Q: The target is bacterial large ribosomal subunit protein uL6: MSGNENLVSVGVTERTPPTERPLSRIGRQPIPIPPGVTAEVFYGGITVTGPQGTLTQKYHPEVNVKVEDDQIVVERLTERKFHHSLHGLTRSLIANAVTGVTDGYSKTLELMGVGYRVQQNGEGITLSVGYSHTVDVFPEEGLTMQVEGNNRVHVSGVDKQKVGQLAAKVRRVRPPNAYKEKGIRYQGEVLRLKPGKAAARRAV

The starting design is a 74-residue minibinder: DILRRLRRRLRRLKRNSRAAKRSIRRNERRVKELKKNGDDGPYVYKFKVARAKKYLRQLRREIRKVRREIRAAQ

The predicted pose of the binder on its target:
């Protein structure tokens, strides 16, 4: 039996990264831990706790994460493009988690249009936006939805991606169209209406 | 050294408590500003205050625990 490449491939397919290559200071980009935040690293993840709550962020095991002197250090194992991409992604996820537990993330949606309204429904909301039926939207755990007046919805939480996703889900129930300002928009969103409506406004 | 570790943790907890108090004050000022302008106040800032107060209570409990541990180790 020759020293078959198949046997070598099986031995090399072990998933542990090479340990002979020390973590280098090249590619280290510390994430400062602000006052008020605590971070704990575990295998494949980090839990951060702050004034706004707690978030556990998992990350790819081929990225090295540790906490040193009030900083979170994310280090890639090699200089290869794959590990460079993992490093950037992991740093962003952890930085967003730190910001989320410190300050929180929020988005506000506004209902525009006569007869469009929203009501609080326990943890969720009920939208009346021109359909023959109402639409209920409920948050997953860790998110908060609050109605203000009858035309505003505040979405908040510690997880940036989930806050954005829930806000987008609400907007998609009745997005604004190109000709009218009716619909559900993000607060401060500028609508680009087609010239026909703009010409009619100018003629008045 | 156990005492050195406990004292370092106590300093961190006290620092975190001061930061939580600053977060509460900042968000309470924002609520007050919005009410002064006739806005019914963004409920998001009210929830931020409540969450930060909960965190501060947790920190105070941990401070008391660490102080007991320091006394026991002296």
């Amino acid at each position: 039996m020759s020293g078959n490449e198949n046997l070598v491939s099986v031995g090399v397919t072990e998933r542990t990264p090479p340990t002979e290559r020390p973590l280098s200071r090249i590619g280290r980009q510390p994430i400062p831990i602000p006052p008020g935040v605590t971070a704990e690293v575990f295998y494949g993840g980090i839990t951060v706790t702050g004034p706004q709550g707690t978030l556990t962020q998992k990350y790819h095991p081929e990225v090295n994460v540790k906490v040193e002197d009030d900083q979170i250090v994310v280090e890639r194992l090699t200089e290869r493009k794959f590990h460079h991409s993992l490093h950037g992604l992991t740093r962003s996820l952890i930085a967003n988690a730190v910001t989320g537990v410190t300050d929180g993330y929020s988005k506000t949606l506004e209902l525009m249009g006569v007869g469009y309204r929203v009501q609080q429904n326990g943890e969720g909301i009920t939208l009346s936006v021109g359909y023959s039926h109402t639409v209920d939207v409920f948050p997953e755990e860790g998110l908060t939805m609050q109605v203000e007046g009858n035309n505003r919805v505040h979405v908040s939480g510690v997880d940036k991606q989930k806050v954005g996703q829930l806000a987008a889900k609400v907007r998609r129930v009745r997005p604004p169209n190109a000709y009218k300002e009716k619909g559900i928009r993000y607060q401060g969103e500028v609508l680009r209406l087609k010239p026909g409506k703009a010409a009619a406004r100018r003629a008045v | 050294d156990i005492l050195r570790r406990l004292r370092r943790r106590l300093r961190r907890l006290k620092r975190n408590s001061r930061a939580a108090k600053r977060s509460i004050r900042r968000n309470e000022r924002r609520v007050k500003e919005l009410k002064k302008n006739g806005d019914d106040g963004p409920y998001v800032y009210k929830f931020k205050v409540a969450r930060a107060k909960k965190y501060l209570r947790q920190l105070r409990r941990e401070i008391r625990k660490v102080r007991r541990e320091i006394r026991a180790a002296q």

Where do they meet?

A: All structures and outcomes here come from computation, not measurement. The binder's two helices lie against target loops around Pro35, Gly36, Pro51 and Gln52. Its second helix also reaches strands bearing the target's Thr144, Gln146, Glu148 and His154, while Arg12 and Arg15 on its first helix form salt bridges with target Asp70. Each variant is built on the best design so far, the incumbent, and compared with it.

Q: What does Y55E do?

A: Tyr55, on the second helix, rests against the target's Gly36, Thr49, Gly50 and Pro51 and hydrogen-bonds to the Gly36 backbone. Computed binding goes down sharply, so tyrosine stays. The variant cannot be placed reliably, probably because a charged glutamate cannot cover these loops as an aromatic ring does.

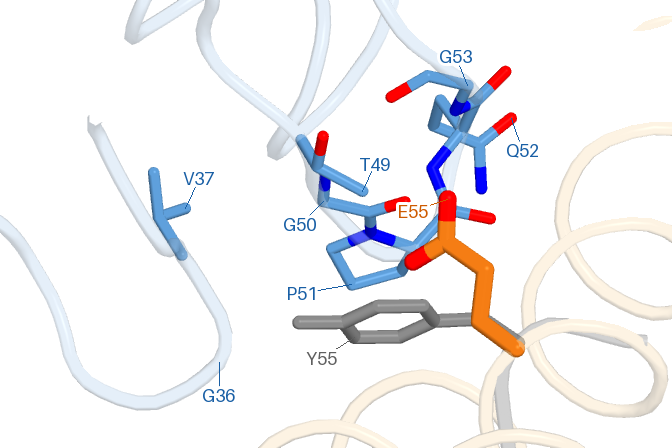
Y55E is overlaid on the earlier pose near target Gly36, Gly50 and Pro51, with the old side chain gray, the new one orange and target residues blue. Each close-up shows one of several predicted models, with close polar atoms joined by dashes; the discussion ignores those that don't recur across predictions.

Q: What about R51N?

A: The binder's Arg51 lies against target Gln52 and hydrogen-bonds to Thr144. This variant comes out ahead in the prediction and becomes the incumbent. Asn51 gives up Thr144 but still touches Gln52 and now hydrogen-bonds to it, suggesting that a short amide suits this nearby partner.

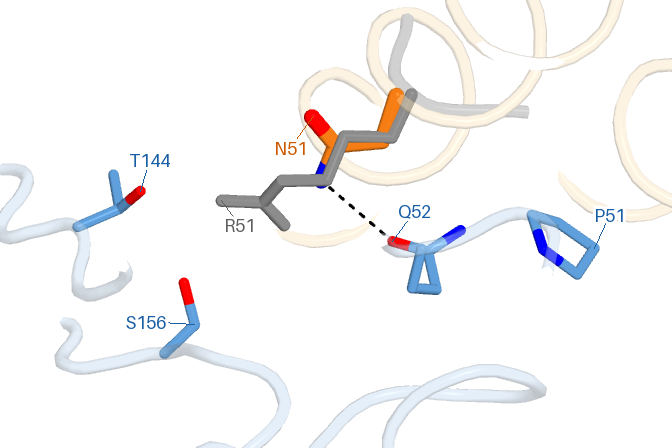
R51N is shown with target Pro51, Gln52, Thr144 and Ser156.

Q: And R15L/A52F?

A: Binder Arg15 pairs with target Asp70, and binder Ala52 shares a backbone-to-backbone hydrogen bond with target Pro51. The modelled interface deteriorates severely, and both mutations are dropped. No dependable arrangement emerges. Phenylalanine may crowd the close backbone approach, though losing the salt bridge could also matter.

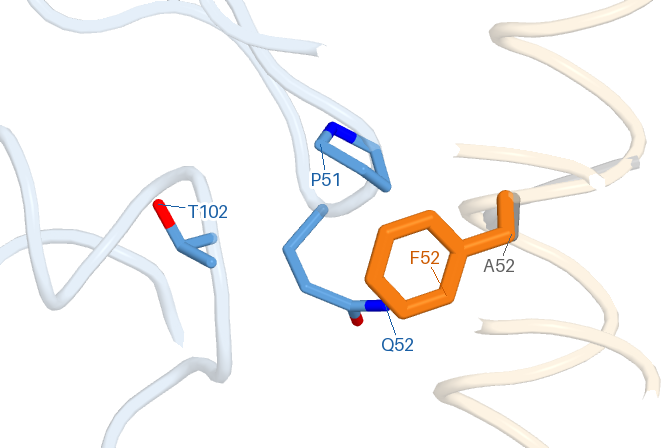
A52F is overlaid on the earlier pose beside target Pro51, Gln52 and Thr102.

Q: How does V44A fare?

A: In the incumbent, Val44 on the second helix sits against target His154. The variant underperforms badly in silico, so valine remains. Its position on the target becomes uncertain; alanine is probably too small to fill the space against the histidine ring.

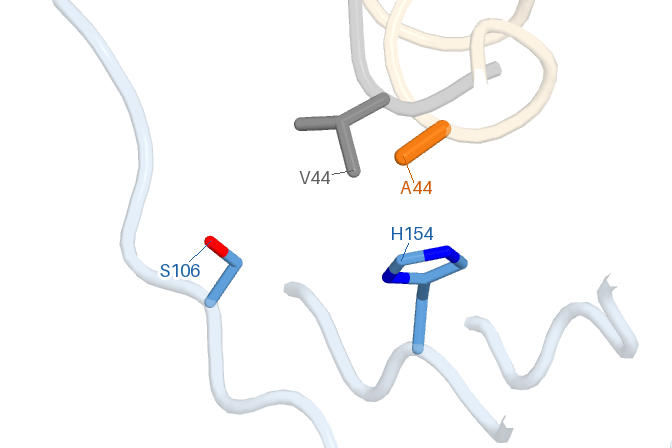
V44A appears with target Ser106 and His154.

Q: What happens with D40S/Y43I?

A: Asp40, in the binder's connecting loop, presses against the similarly negative target Glu148, while binder Tyr43 touches Gln146 and Glu148. The pair is predicted to strengthen binding greatly and joins R51N in the incumbent. Ser40 contacts target Arg152 and hydrogen-bonds to Gln187, Ile43 keeps the Gln146 contact, and binder Ser23 now meets target Pro51. Relief of charge repulsion is a plausible reason, as is a better fit for the smaller isoleucine, but their contributions cannot be separated.

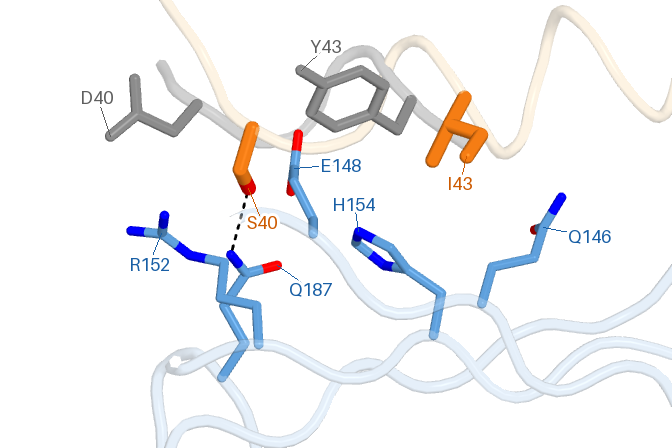
D40S/Y43I is shown among target Gln146, Glu148, Arg152 and Gln187.

Q: What comes of R12A/A52L?

A: By now binder Arg12 has no lasting target contact, while Ala52 retains its backbone bond to target Pro51. Computed binding falls steeply, and the incumbent stands. The variant has no trustworthy placement. Since Arg12 has little to lose and both variants that enlarge Ala52 suffer, crowding at position 52 is the likelier cause.

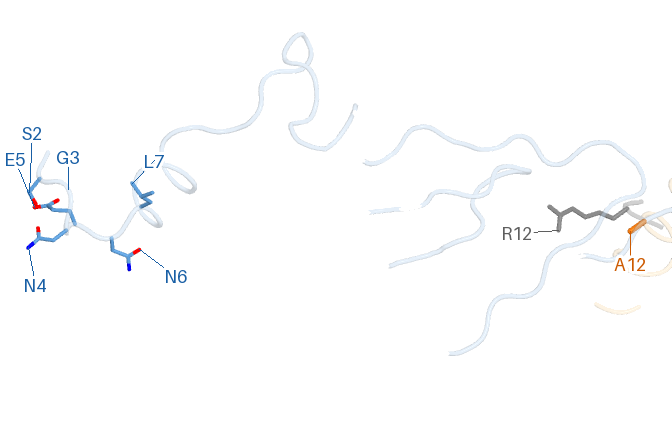
R12A is shown near the target stretch from Ser2 to Leu7.

Q: How about K14L/P42A?

A: Binder Lys14 has no regular partner on the target, and Pro42 only grazes target Glu148. The prediction is essentially unchanged, so neither mutation is kept. Neither new residue engages the target steadily. Binder Ser40 loses its hydrogen bond to Gln187, which suggests that this bond is dispensable.

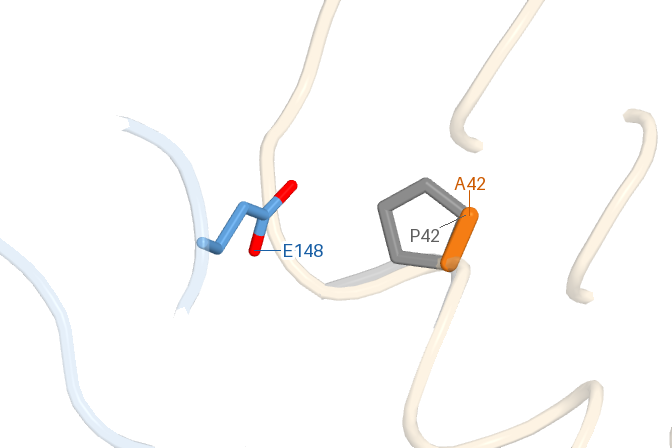
P42A appears beside target Glu148.

Q: And K14L/D39E?

A: Like Lys14, the binder's loop residue Asp39 makes no persistent target contact. Computed binding holds about level, and the incumbent stays. Both replacements remain unengaged, while Ser40 switches its hydrogen bond from target Gln187 to Glu148, apparently an even trade.

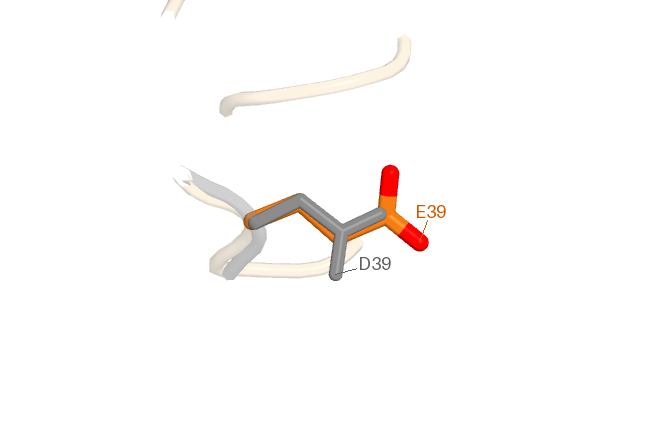
D39E is shown with no target residue close enough to draw.

Q: What does R4A do?

A: Arg4, early in the first helix, has no stable contact with the target. The variant roughly ties in silico and is not adopted. Alanine makes none either, so this position probably contributes little to the interface.

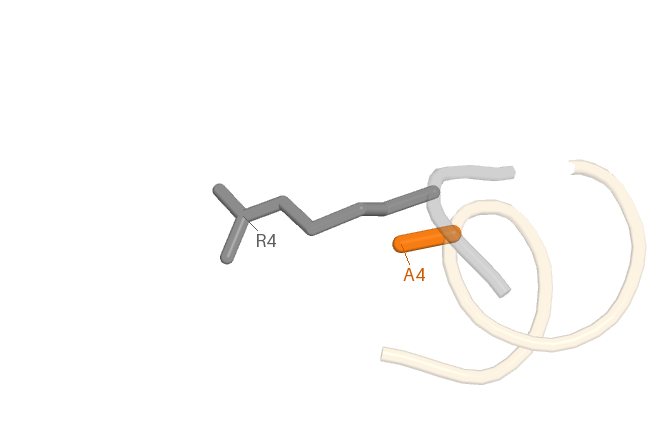
R4A is shown without any target residue in drawing range.

Q: What about D39E/Y45H?

A: Neither Asp39 nor Tyr45 of the binder touches the target consistently. The modelled interface is about as good as before, leaving the incumbent in place. Glu39 and His45 find no steady partners either, which likely explains the tolerance even next door to Val44.

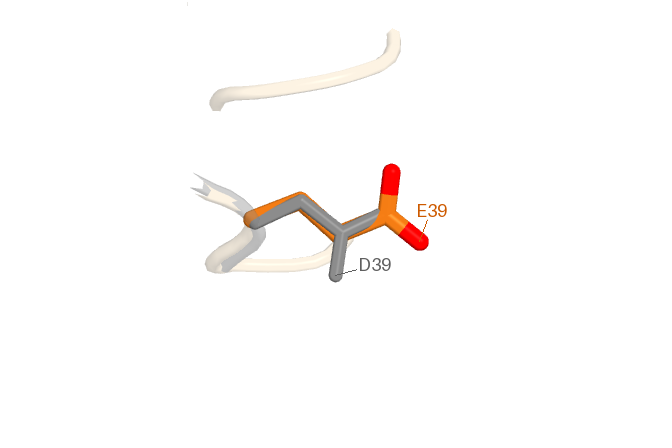
D39E appears with no target residue near enough to include.

Q: How does S40I/I43H turn out?

A: Binder Ser40 touches target Arg152 and hydrogen-bonds to Gln187, and Ile43 leans on target Gln146. The variant comes out far behind in the prediction and is discarded. Ile40 still meets Arg152 but lacks the hydrogen bond, while His43 touches Gln146 and Glu148. That bond disappears at little predicted cost in other variants, so its loss seems insufficient as an explanation. Extra nonpolar bulk at 40, or a ring at 43 meeting Glu148 as tyrosine does, may be responsible.

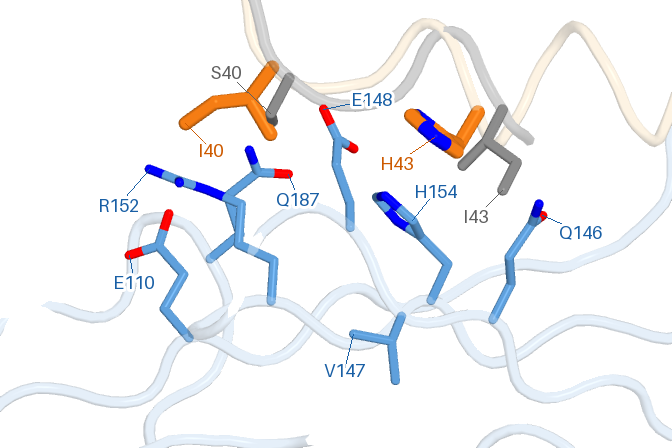
S40I/I43H is shown among target Gln146, Glu148, Arg152 and Gln187.

Q: And R12I/K46E?

A: Binder Arg12 and Lys46 both lack a settled target partner. Computed binding barely moves, and the pair is not carried forward. The new residues also lack partners, and Ser40 again trades target Gln187 for Glu148. Positive charge seems unnecessary at these two positions.

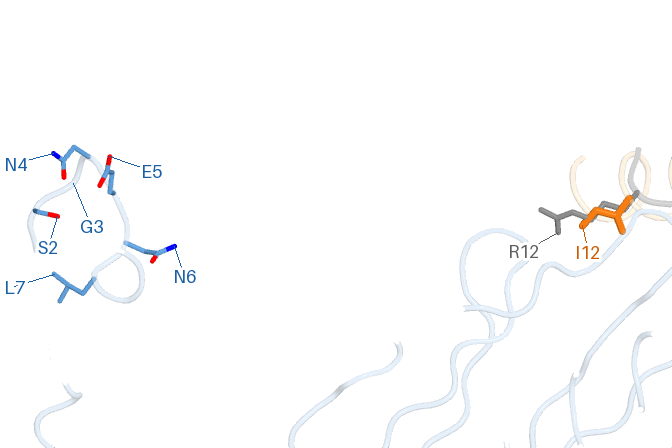
R12I appears near target residues Ser2 through Leu7.

Q: What happens with R8H/R12Q?

A: Neither of these first-helix arginines holds on to the target in the incumbent. The prediction puts the variant about level, so both stay. His8 has no steady contact and Gln12 merely brushes target Asp70, presumably too lightly to matter.

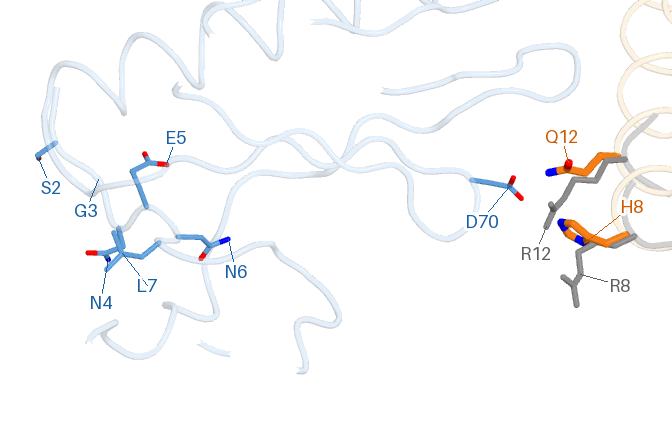
R8H/R12Q is shown with target Asp70 and Ser2 through Leu7.

Q: What does K48H do?

A: Binder Lys48 lies along target Gln52, hydrogen-bonds to it through its own backbone, and also bonds to the backbone of target Asp103. The mutation is predicted to weaken binding greatly and is rejected. No convincing bound arrangement remains. Histidine, shorter and mostly neutral, probably cannot both follow Gln52 and reach Asp103.

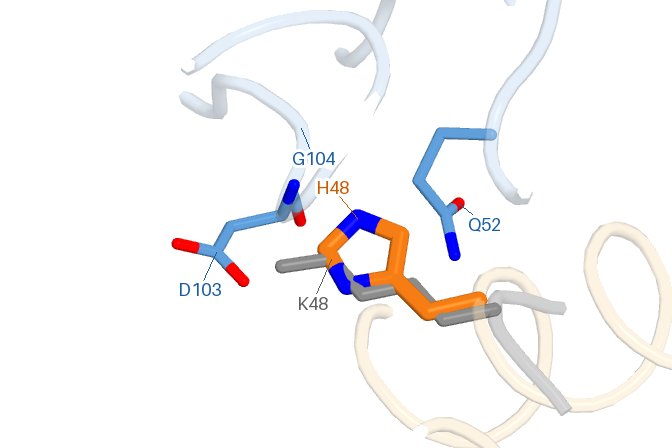
K48H appears with target Gln52, Asp103 and Gly104.

Q: How about N16Y/S23L?

A: On the first helix, Asn16 touches target Gly36 and hydrogen-bonds to its backbone, while Ser23 rests on target Pro51. The variant underperforms by a wide margin in silico, so the incumbent holds. Tyr16 contacts Pro35 and Gly36 without the hydrogen bond, and Leu23 still meets Pro51. The lost bond or added bulk at either position could be the cause.

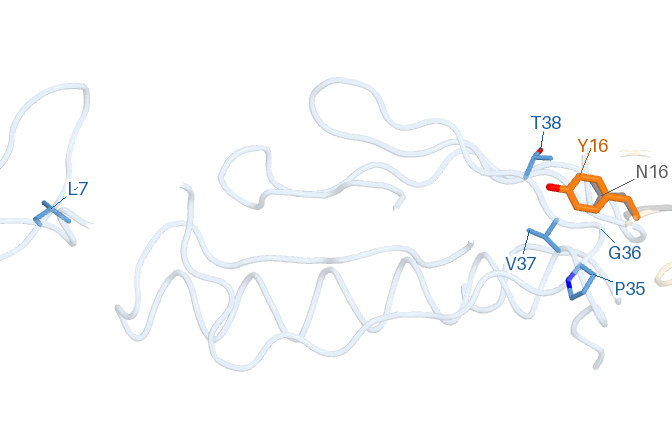
N16Y is shown beside target Pro35, Gly36, Val37 and Thr38.

Q: Which design is best overall?

A: The one carrying D40S/Y43I/R51N, which comes out far ahead of the start in the prediction and has a confidently modelled interface: DILRRLRRRLRRLKRNSRAAKRSIRRNERRVKELKKNGDSGPIVYKFKVANAKKYLRQLRREIRKVRREIRAAQ

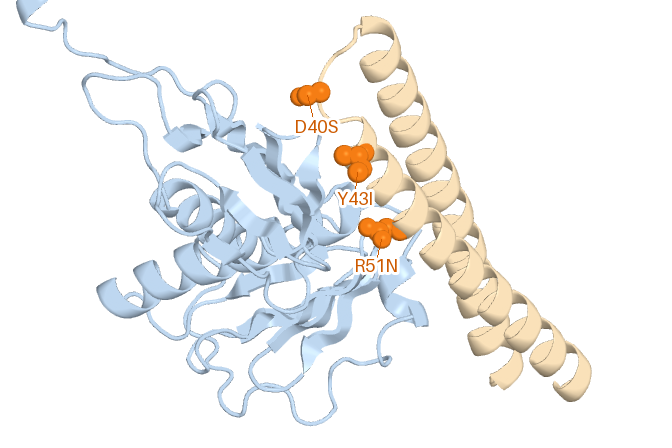
The whole final complex shows the target in pale blue and the binder in pale orange, with the side chains changed by D40S/Y43I/R51N as orange spheres.

Q: What does this target want from a binder?

A: The predictions favor an interface carried mainly by the second helix. Against the target's loops, that means an aromatic Tyr55 over Gly50 and Pro51, a long Lys48 reaching the Asp103 backbone, a short amide at binder position 51 for Gln52, and probably a small Ala52. Against the strands, they favor nonpolar packing, with binder Val44 on His154 and Ile43 on Gln146. Binder Phe47 also meets Thr144, though no variant tests it.

Judging from paired mutations, they also favor a small, neutral, polar residue at binder position 40, and compact Asn16 and Ser23 against target Gly36 and Pro51. Binder positions 4, 8, 12, 14, 39, 42, 45 and 46 appear tolerant. The changes to avoid are glutamate at 55, alanine at 44 and histidine at 48 and, less certainly, bulk at 16, 23 or 52, a ring at 43, and an acidic or bulky nonpolar residue at 40.